# Fitting a nanobody to a colicin D immunity protein domain

A surface that mixes acidic side chains with exposed aromatic rings poses two problems at once. A binder must cover the nonpolar groups, yet leave each carboxylate either access to water or a polar partner. The site considered here, on a colicin D immunity protein domain-containing protein from Aneurinibacillus, was such a surface, spread across helices and loops.

Target sequence: MNEEMKKLIQKYLNNEIDIESFSYDFPSLVYDWKHDDVPEEIVDAVGDISEACCNYEPNDDIRAEDEMYLNEKQVRKITEEKYNLILNLGKK

Starting nanobody, 116 residues: EVQLVESGGGLVQAGGSLRLSCAASGSISRIFRMGWYRQAPGKQRVVVASISIFGGTYYSNSVKGRFTISRDNAKNTVYLQMNSLKPEDTAVYYCWLKDAYFRHYWGQGTQVTVSS

Computed backbone of the complex, before any changes:
């Protein structure tokens, strides 16, 4: 992933930006991202974070209607796990 | 304001096929997910299939392998190809979308009836 994506994830995980800002901005970066030369495992991990953002639903009643929706805690957990995976893959 | 216009519903014999289309129009923010829900008589509305702006799909177990969702981001349009239809698929099918501001929009619904 590029440096802009990395910085945005770091701001979110460090609580410098909230879930609403992160879930709006990160998918926009991924949508325009050129990754032809990026390892598939990294592309998949970045994709998992962006899908989690797309599935975030702040309204509890709406979220309860369908298991595909995520709350903020779930989005944060996925983002942490996949970001750590990306960092570990970069060390190899 | 966002409007969803559905088409393609109707009456079909079991084993047949239908293709649903839904176009979103109006003042549209980036659409993170689009898809289809259905509601059979006397039952709760349930998800059938959805697709993200990135092409990630979700299918309920009851339709996997028979239904295919696709999306044209340039036209803000979602399609549902329904093959091998069963009487159990009879329902009102609702187009749905969720934008980047967590707003949900629903179509008026289109009736799909599968006769035995």

All structures and effects on binding were computed rather than measured. Residues are numbered sequentially along each chain, not by an antibody convention, and CDR1 to CDR3 are the nanobody's binding loops. Each trial changed the best design so far, initially the starting nanobody.

## Trial 1: Phenylalanine in place of Arg33, arginine in place of Ser52, leucine in place of Ile53

What these changes did to predicted binding was weaken it. Arg33 in CDR1 had formed a salt bridge with target Glu51, while in CDR2, Ser52 had hydrogen-bonded to the same glutamate and Ile53 had rested against target Tyr31. The variant could not be placed reliably, so its contacts were unknown. Two bulky replacements near one carboxylate may have been hard to accommodate.

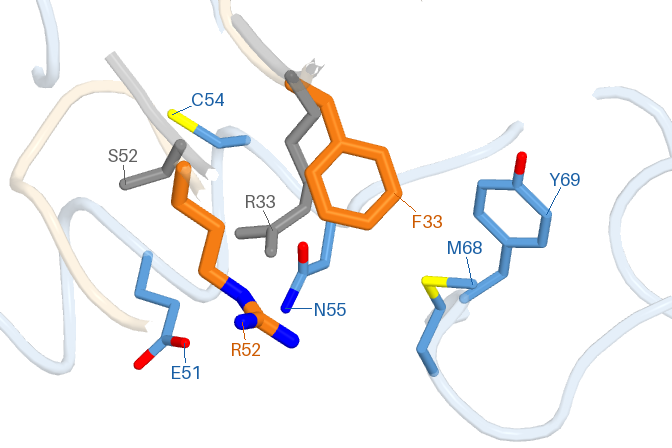
Binder Phe33 and Arg52 near target Glu51, Cys54 and Asn55, with old side chains gray, new ones orange and target residues blue. Only one of the repeated predictions is pictured each time, with dashes for its possible hydrogen bonds; the description keeps to bonds found in a majority of the models.

## Trial 2: Methionine in place of Arg33, phenylalanine in place of Lys98, valine in place of Phe102

As long as these changes were included, the binder was expected to fall far short of the best design so far. In CDR3, Lys98 had hydrogen-bonded to the backbone of target Tyr56, and Phe102 had lain against target Glu20, Tyr56 and Pro58. Phenylalanine's side chain cannot donate that bond, valine covers less surface, and methionine forms no salt bridge. No dependable complex emerged, and the three effects could not be separated.

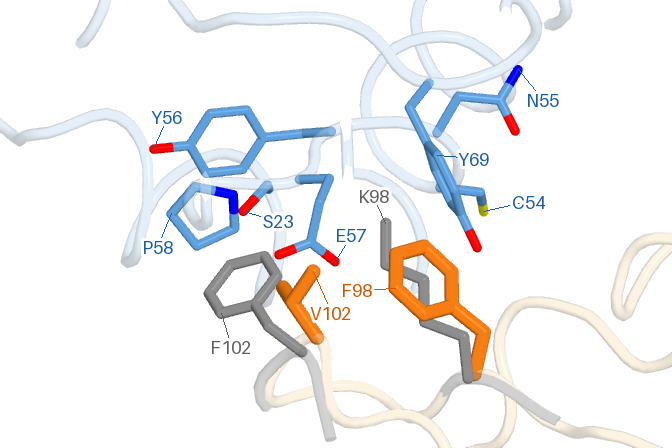
Binder Phe98 and Val102, laid onto the earlier pose, near target Tyr56 and Pro58.

## Trial 3: Tyrosine in place of Ala100

According to the prediction, this change made the binder worse at holding the target. The methyl group of Ala100 in CDR3 had touched target Tyr24. The new arrangement was uncertain, but a phenol ring was plausibly too large for the space.

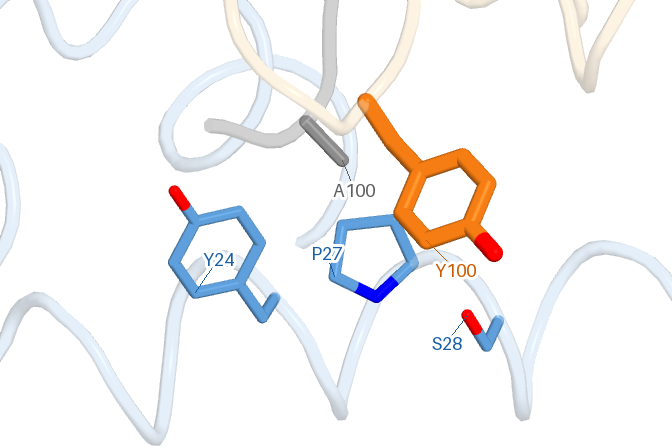
Tyrosine in place of binder Ala100, near target Tyr24, Pro27 and Ser28.

## Trial 4: Glutamine in place of Arg30, glycine in place of Arg33, glycine in place of Ser50

Assessed for binding to the target, this variant was predicted to hold far less strongly than the best design so far. Arg30 in CDR1 had hydrogen-bonded to target Ser28, Arg33 had paired with target Glu51, and binder Ser50 had only grazed target Met68. No clear binding geometry was found. Two glycines may have loosened the loops while offering nothing to replace the lost side chains.

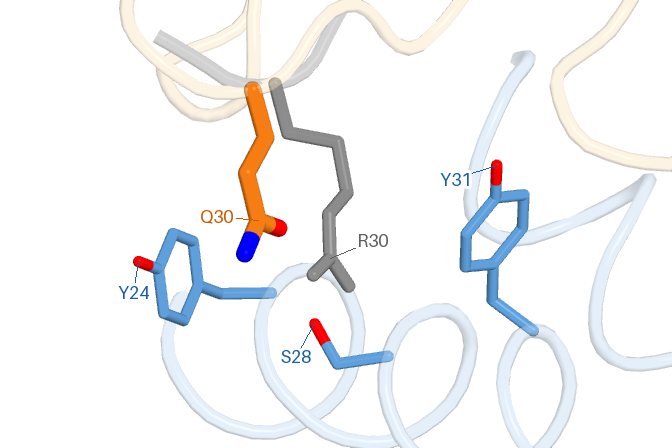
Glutamine in place of binder Arg30, laid onto the earlier pose, near target Tyr24 and Ser28.

## Trial 5: Tyrosine in place of Phe54, lysine in place of Tyr58, tyrosine in place of Lys98

In this variant, the modelled association with the target was far weaker than in the best design so far. Phe54 in CDR2 had nestled among target Pro27, Val30, Tyr31, Ser50 and Cys54, whereas Tyr58 had scarcely reached target Glu67. The variant's placement was unresolved. Burying a hydroxyl in a largely nonpolar patch could have been costly, as could losing the bond from Lys98 to the target backbone.

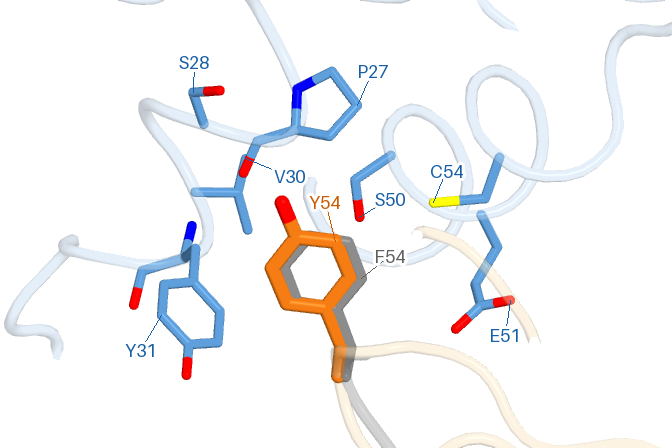
Tyrosine in place of binder Phe54, laid onto the earlier pose, near target Pro27, Val30 and Tyr31.

## Trial 6: Asparagine in place of Arg30, leucine in place of Phe32, tyrosine in place of His104

What these changes did to computed binding was weaken it greatly. Phe32 in CDR1 had covered target Pro27 and Cys54, and His104 in CDR3 had hydrogen-bonded to target Glu57 beside Ile62 and Tyr69. These contacts were all put at risk, along with the bond from Arg30 to target Ser28, but no trustworthy structure showed which mattered.

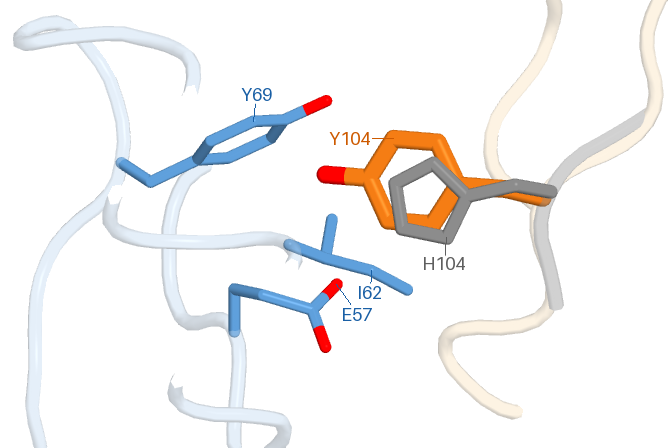
Tyrosine in place of binder His104, laid onto the earlier pose, near target Glu57, Ile62 and Tyr69.

## Trial 7: Tyrosine in place of Phe32

With this change included, the binder was predicted to outbind the best design so far by a wide margin. The ring still lay against target Pro27 and Cys54, and the residue now also hydrogen-bonded to the backbone of target Ser23 and Tyr24. Because only a hydroxyl had been added, the gain probably came from satisfying backbone polar groups without sacrificing packing. Tyr32 was the first change carried forward.

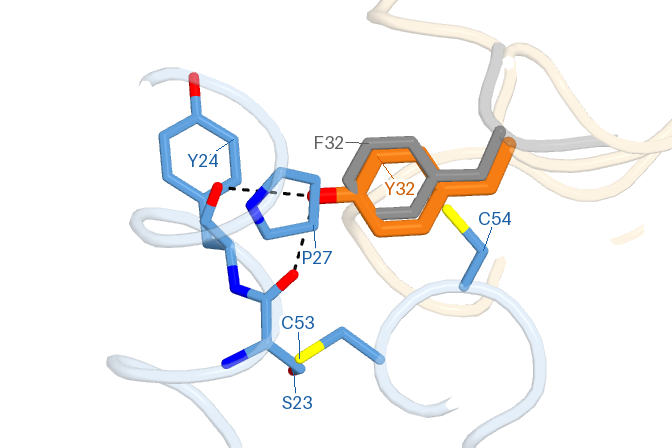
Tyrosine in place of binder Phe32, near target Ser23, Tyr24, Pro27 and Cys54.

## Trial 8: Glutamate in place of His104

According to the prediction, this change made the binder much worse at holding the target. Histidine had offered a hydrogen bond to target Glu57 and a ring to target Ile62 and Tyr69. Although the variant could not be positioned with confidence, glutamate would be expected to repel Glu57 and pack poorly against its neighbours.

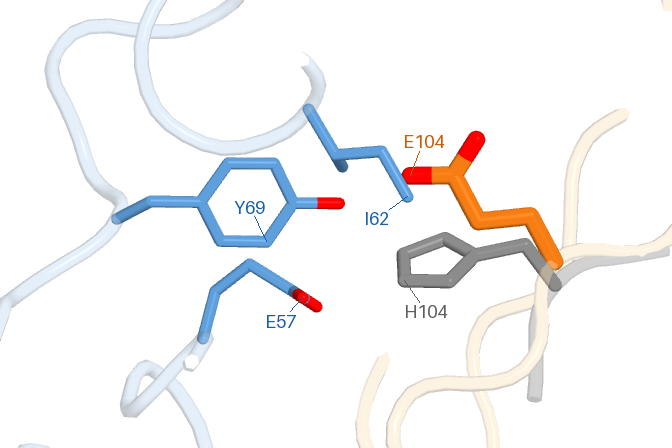
Glutamate in place of binder His104, laid onto the earlier pose, near target Glu57, Ile62 and Tyr69.

## Trial 9: Tryptophan in place of Tyr32, isoleucine in place of Tyr58, arginine in place of His104

When binding was computed, this variant held the target far less strongly than the best design so far. Tryptophan is larger than Tyr32 and lacks its hydroxyl, so it probably could not reproduce the bonds to the target backbone. The Tyr58 ring, by then against target Met68, and the His104 ring were also gone. Without a reliable complex, the cause remained open.

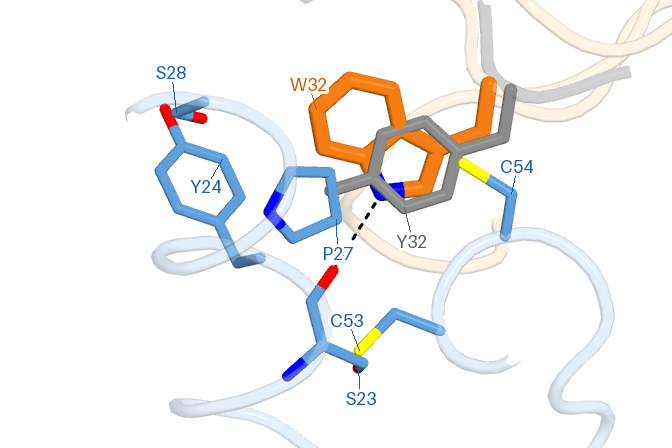
Tryptophan in place of binder Tyr32, near target Ser23, Tyr24 and Pro27.

## Trial 10: Methionine in place of Arg33, methionine in place of Ile53, arginine in place of Tyr101

In this variant, the predicted association was stronger than in the best design so far. Position 33 gave up its salt bridge to target Glu51 and hydrogen bond to Asn55, and instead packed against target Cys54, Asn55 and Met68. Met53 kept the contact with target Tyr31 and also reached Cys54, while Arg101 lay against target Tyr24 as tyrosine had. Elsewhere, framework Val47 gained contact with target Met68, and Arg30 lost its packing against target Ser28.

Flexible nonpolar chains around target Cys54 may have repaid the loss of the salt bridge, though no change was tested alone. Met33 had also appeared in trial 2, which shows how little a combined result says about one residue. All three changes were kept.

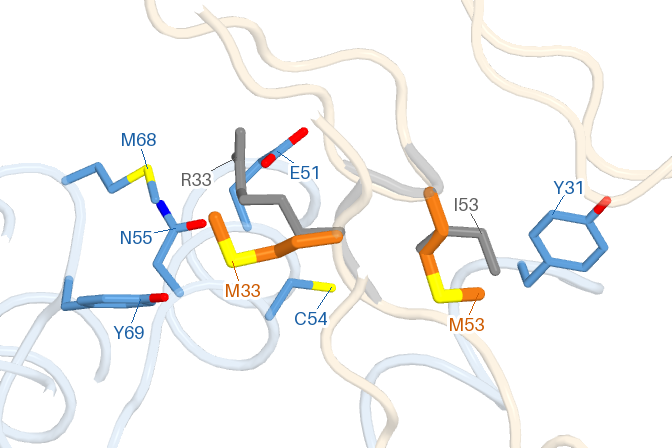
Binder Met33 and Met53 near target Tyr31, Cys54, Asn55 and Met68.

## Trial 11: Asparagine in place of Tyr58, asparagine in place of Lys98, leucine in place of Phe102

What these changes did to modelled binding was weaken it sharply. Tyr58 had been hydrogen-bonding to target Glu67, Lys98 to the backbone of target Cys54 and Tyr56, and Phe102 had covered target Glu20, Tyr56 and Pro58. The new contacts were undetermined, but each replacement was shorter and may have failed to reach its partners.

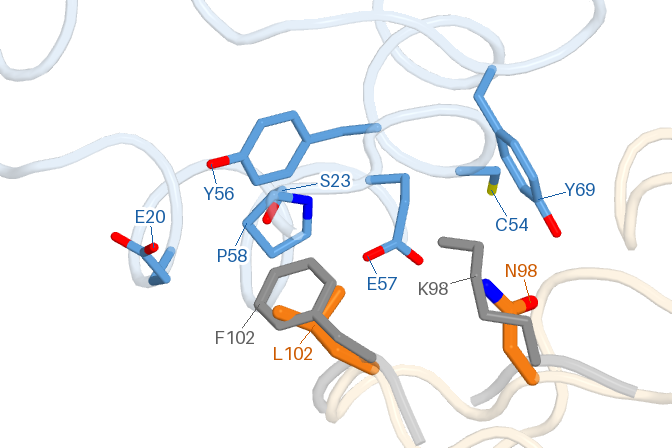
Binder Leu102 and Asn98, laid onto the earlier pose, near target Cys54, Tyr56 and Pro58.

## Trial 12: Methionine in place of Arg30

As long as this change was included, the binder was expected to track the best design so far closely. Arginine's hydrogen bonds to target Ser28 and the Tyr24 backbone gave way to simple packing against Ser28. Those bonds apparently brought little net benefit, perhaps because water could replace them. Arg30 stayed.

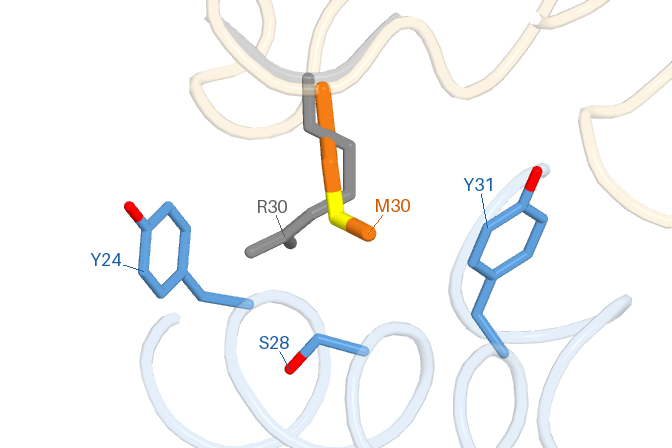
Methionine in place of binder Arg30, near target Tyr24, Ser28 and Tyr31.

## Trial 13: Glutamine in place of Arg30, isoleucine in place of Met53, threonine in place of Phe54

According to the prediction, these changes made the binder far worse at holding the target. No convincing complex was obtained. Position 30 had tolerated methionine, and Ile53 had served in earlier designs, so suspicion fell on threonine, a small substitute for the ring beside target Pro27, Val30 and Tyr31. This trial alone could not establish that.

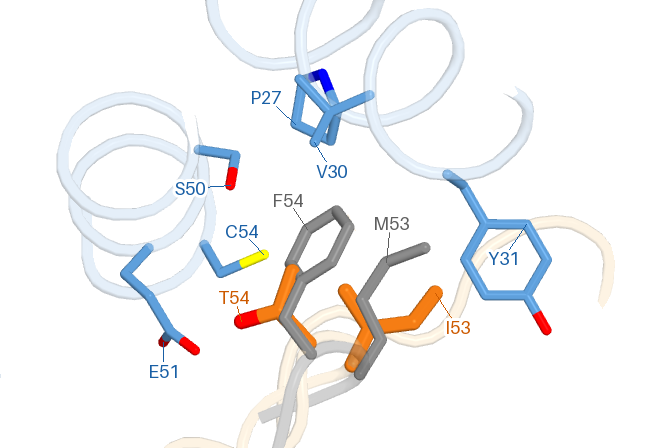
Binder Thr54 and Ile53, laid onto the earlier pose, near target Val30, Tyr31 and Cys54.

## Trial 14: Valine in place of Arg30, lysine in place of Ser52, isoleucine in place of Ala100

Assessed against the target, this variant was predicted to bind far less strongly than the best design so far. Small side chains had met target Glu51 and Tyr24 from positions 52 and 100, and valine could not keep the hydrogen bonds of Arg30. The geometry was uncertain, but crowding would fit both this result and the enlargements in trials 1 and 3.

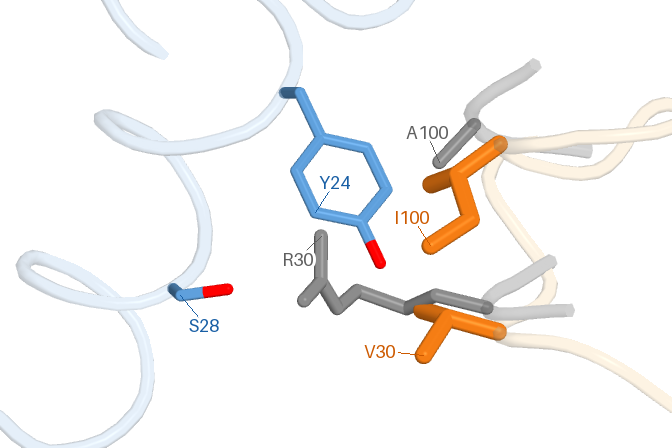
Binder Ile100 and Val30, laid onto the earlier pose, near target Tyr24 and Ser28.

## Trial 15: Serine in place of Phe54

In this variant, the computed association was far weaker than in the best design so far. The change removed the ring that had sat among target Pro27, Val30, Tyr31, Ser50 and Cys54, and no well-defined complex remained. A small polar side chain presumably left that patch uncovered. Here the loss could be assigned to position 54 alone.

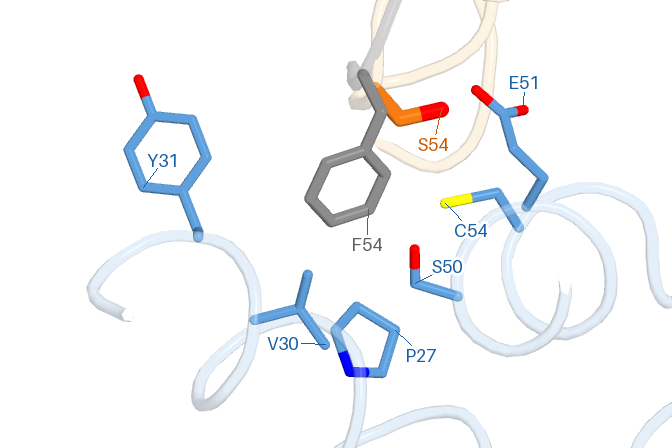
Serine in place of binder Phe54, laid onto the earlier pose, near target Pro27, Val30 and Tyr31.

## Trial 16: Histidine in place of Tyr58, tyrosine in place of Phe102, asparagine in place of Arg103

What these changes did to predicted binding was strengthen it. Tyr102 preserved the packing against target Glu20, Tyr56 and Pro58 and added a hydrogen bond to target Ser23. His58 hydrogen-bonded to target Asp66 instead of Glu67 and still touched Met68. Position 103 made no persistent contact before or after.

Framework Tyr37 exchanged target Asp66 for hydrogen bonds to Glu65 and Tyr69, while Lys98 lost its packing against target Tyr69. The new hydroxyl recalled trial 7, but its contribution was not isolated. All three changes were kept.

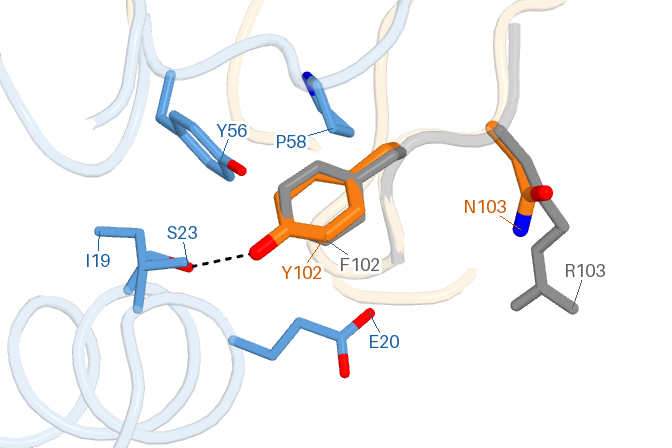
Binder Tyr102 and Asn103, with target Glu20, Ser23, Tyr56 and Pro58.

## What this target wants from a binder

The best design overall combined Tyr32, Met33, Met53, His58, Arg101, Tyr102 and Asn103, and was predicted to bind far better than the start.

Final sequence: EVQLVESGGGLVQAGGSLRLSCAASGSISRIYMMGWYRQAPGKQRVVVASISMFGGTHYSNSVKGRFTISRDNAKNTVYLQMNSLKPEDTAVYYCWLKDARYNHYWGQGTQVTVSS

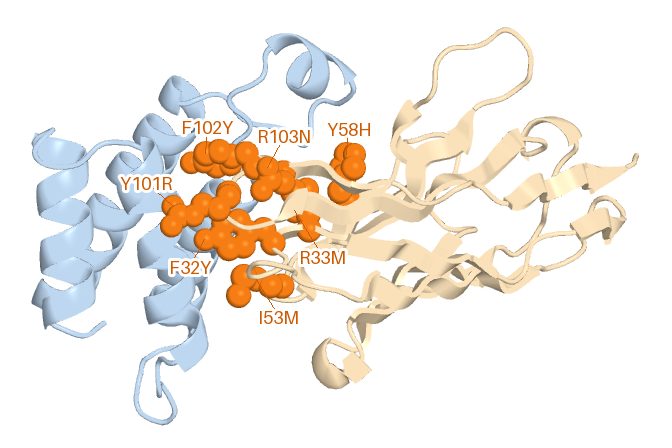
The final complex, with the target pale blue, the binder pale orange and side chains that differ from the start as orange spheres.

The predictions favored two aromatic anchors near target Pro27 and Cys54: phenylalanine at binder position 54 for nonpolar packing, and tyrosine at 32 to reach the target backbone as well. They also favored histidine at 104 beside target Glu57, and a small residue at 100 against target Tyr24.

On the weaker evidence of combined changes, they favored methionines at 33 and 53, serine at 52, lysine at 98 as a donor to the target backbone, and hydrogen-bonding rings at 58 and 102. The starting salt bridge to target Glu51 was dispensable, and position 30 accepted methionine. The choices to avoid were a small polar residue at 54, a negative charge at 104, bulk at 100 and, less certainly, bulk at 52 or shorter side chains at 98 and 102.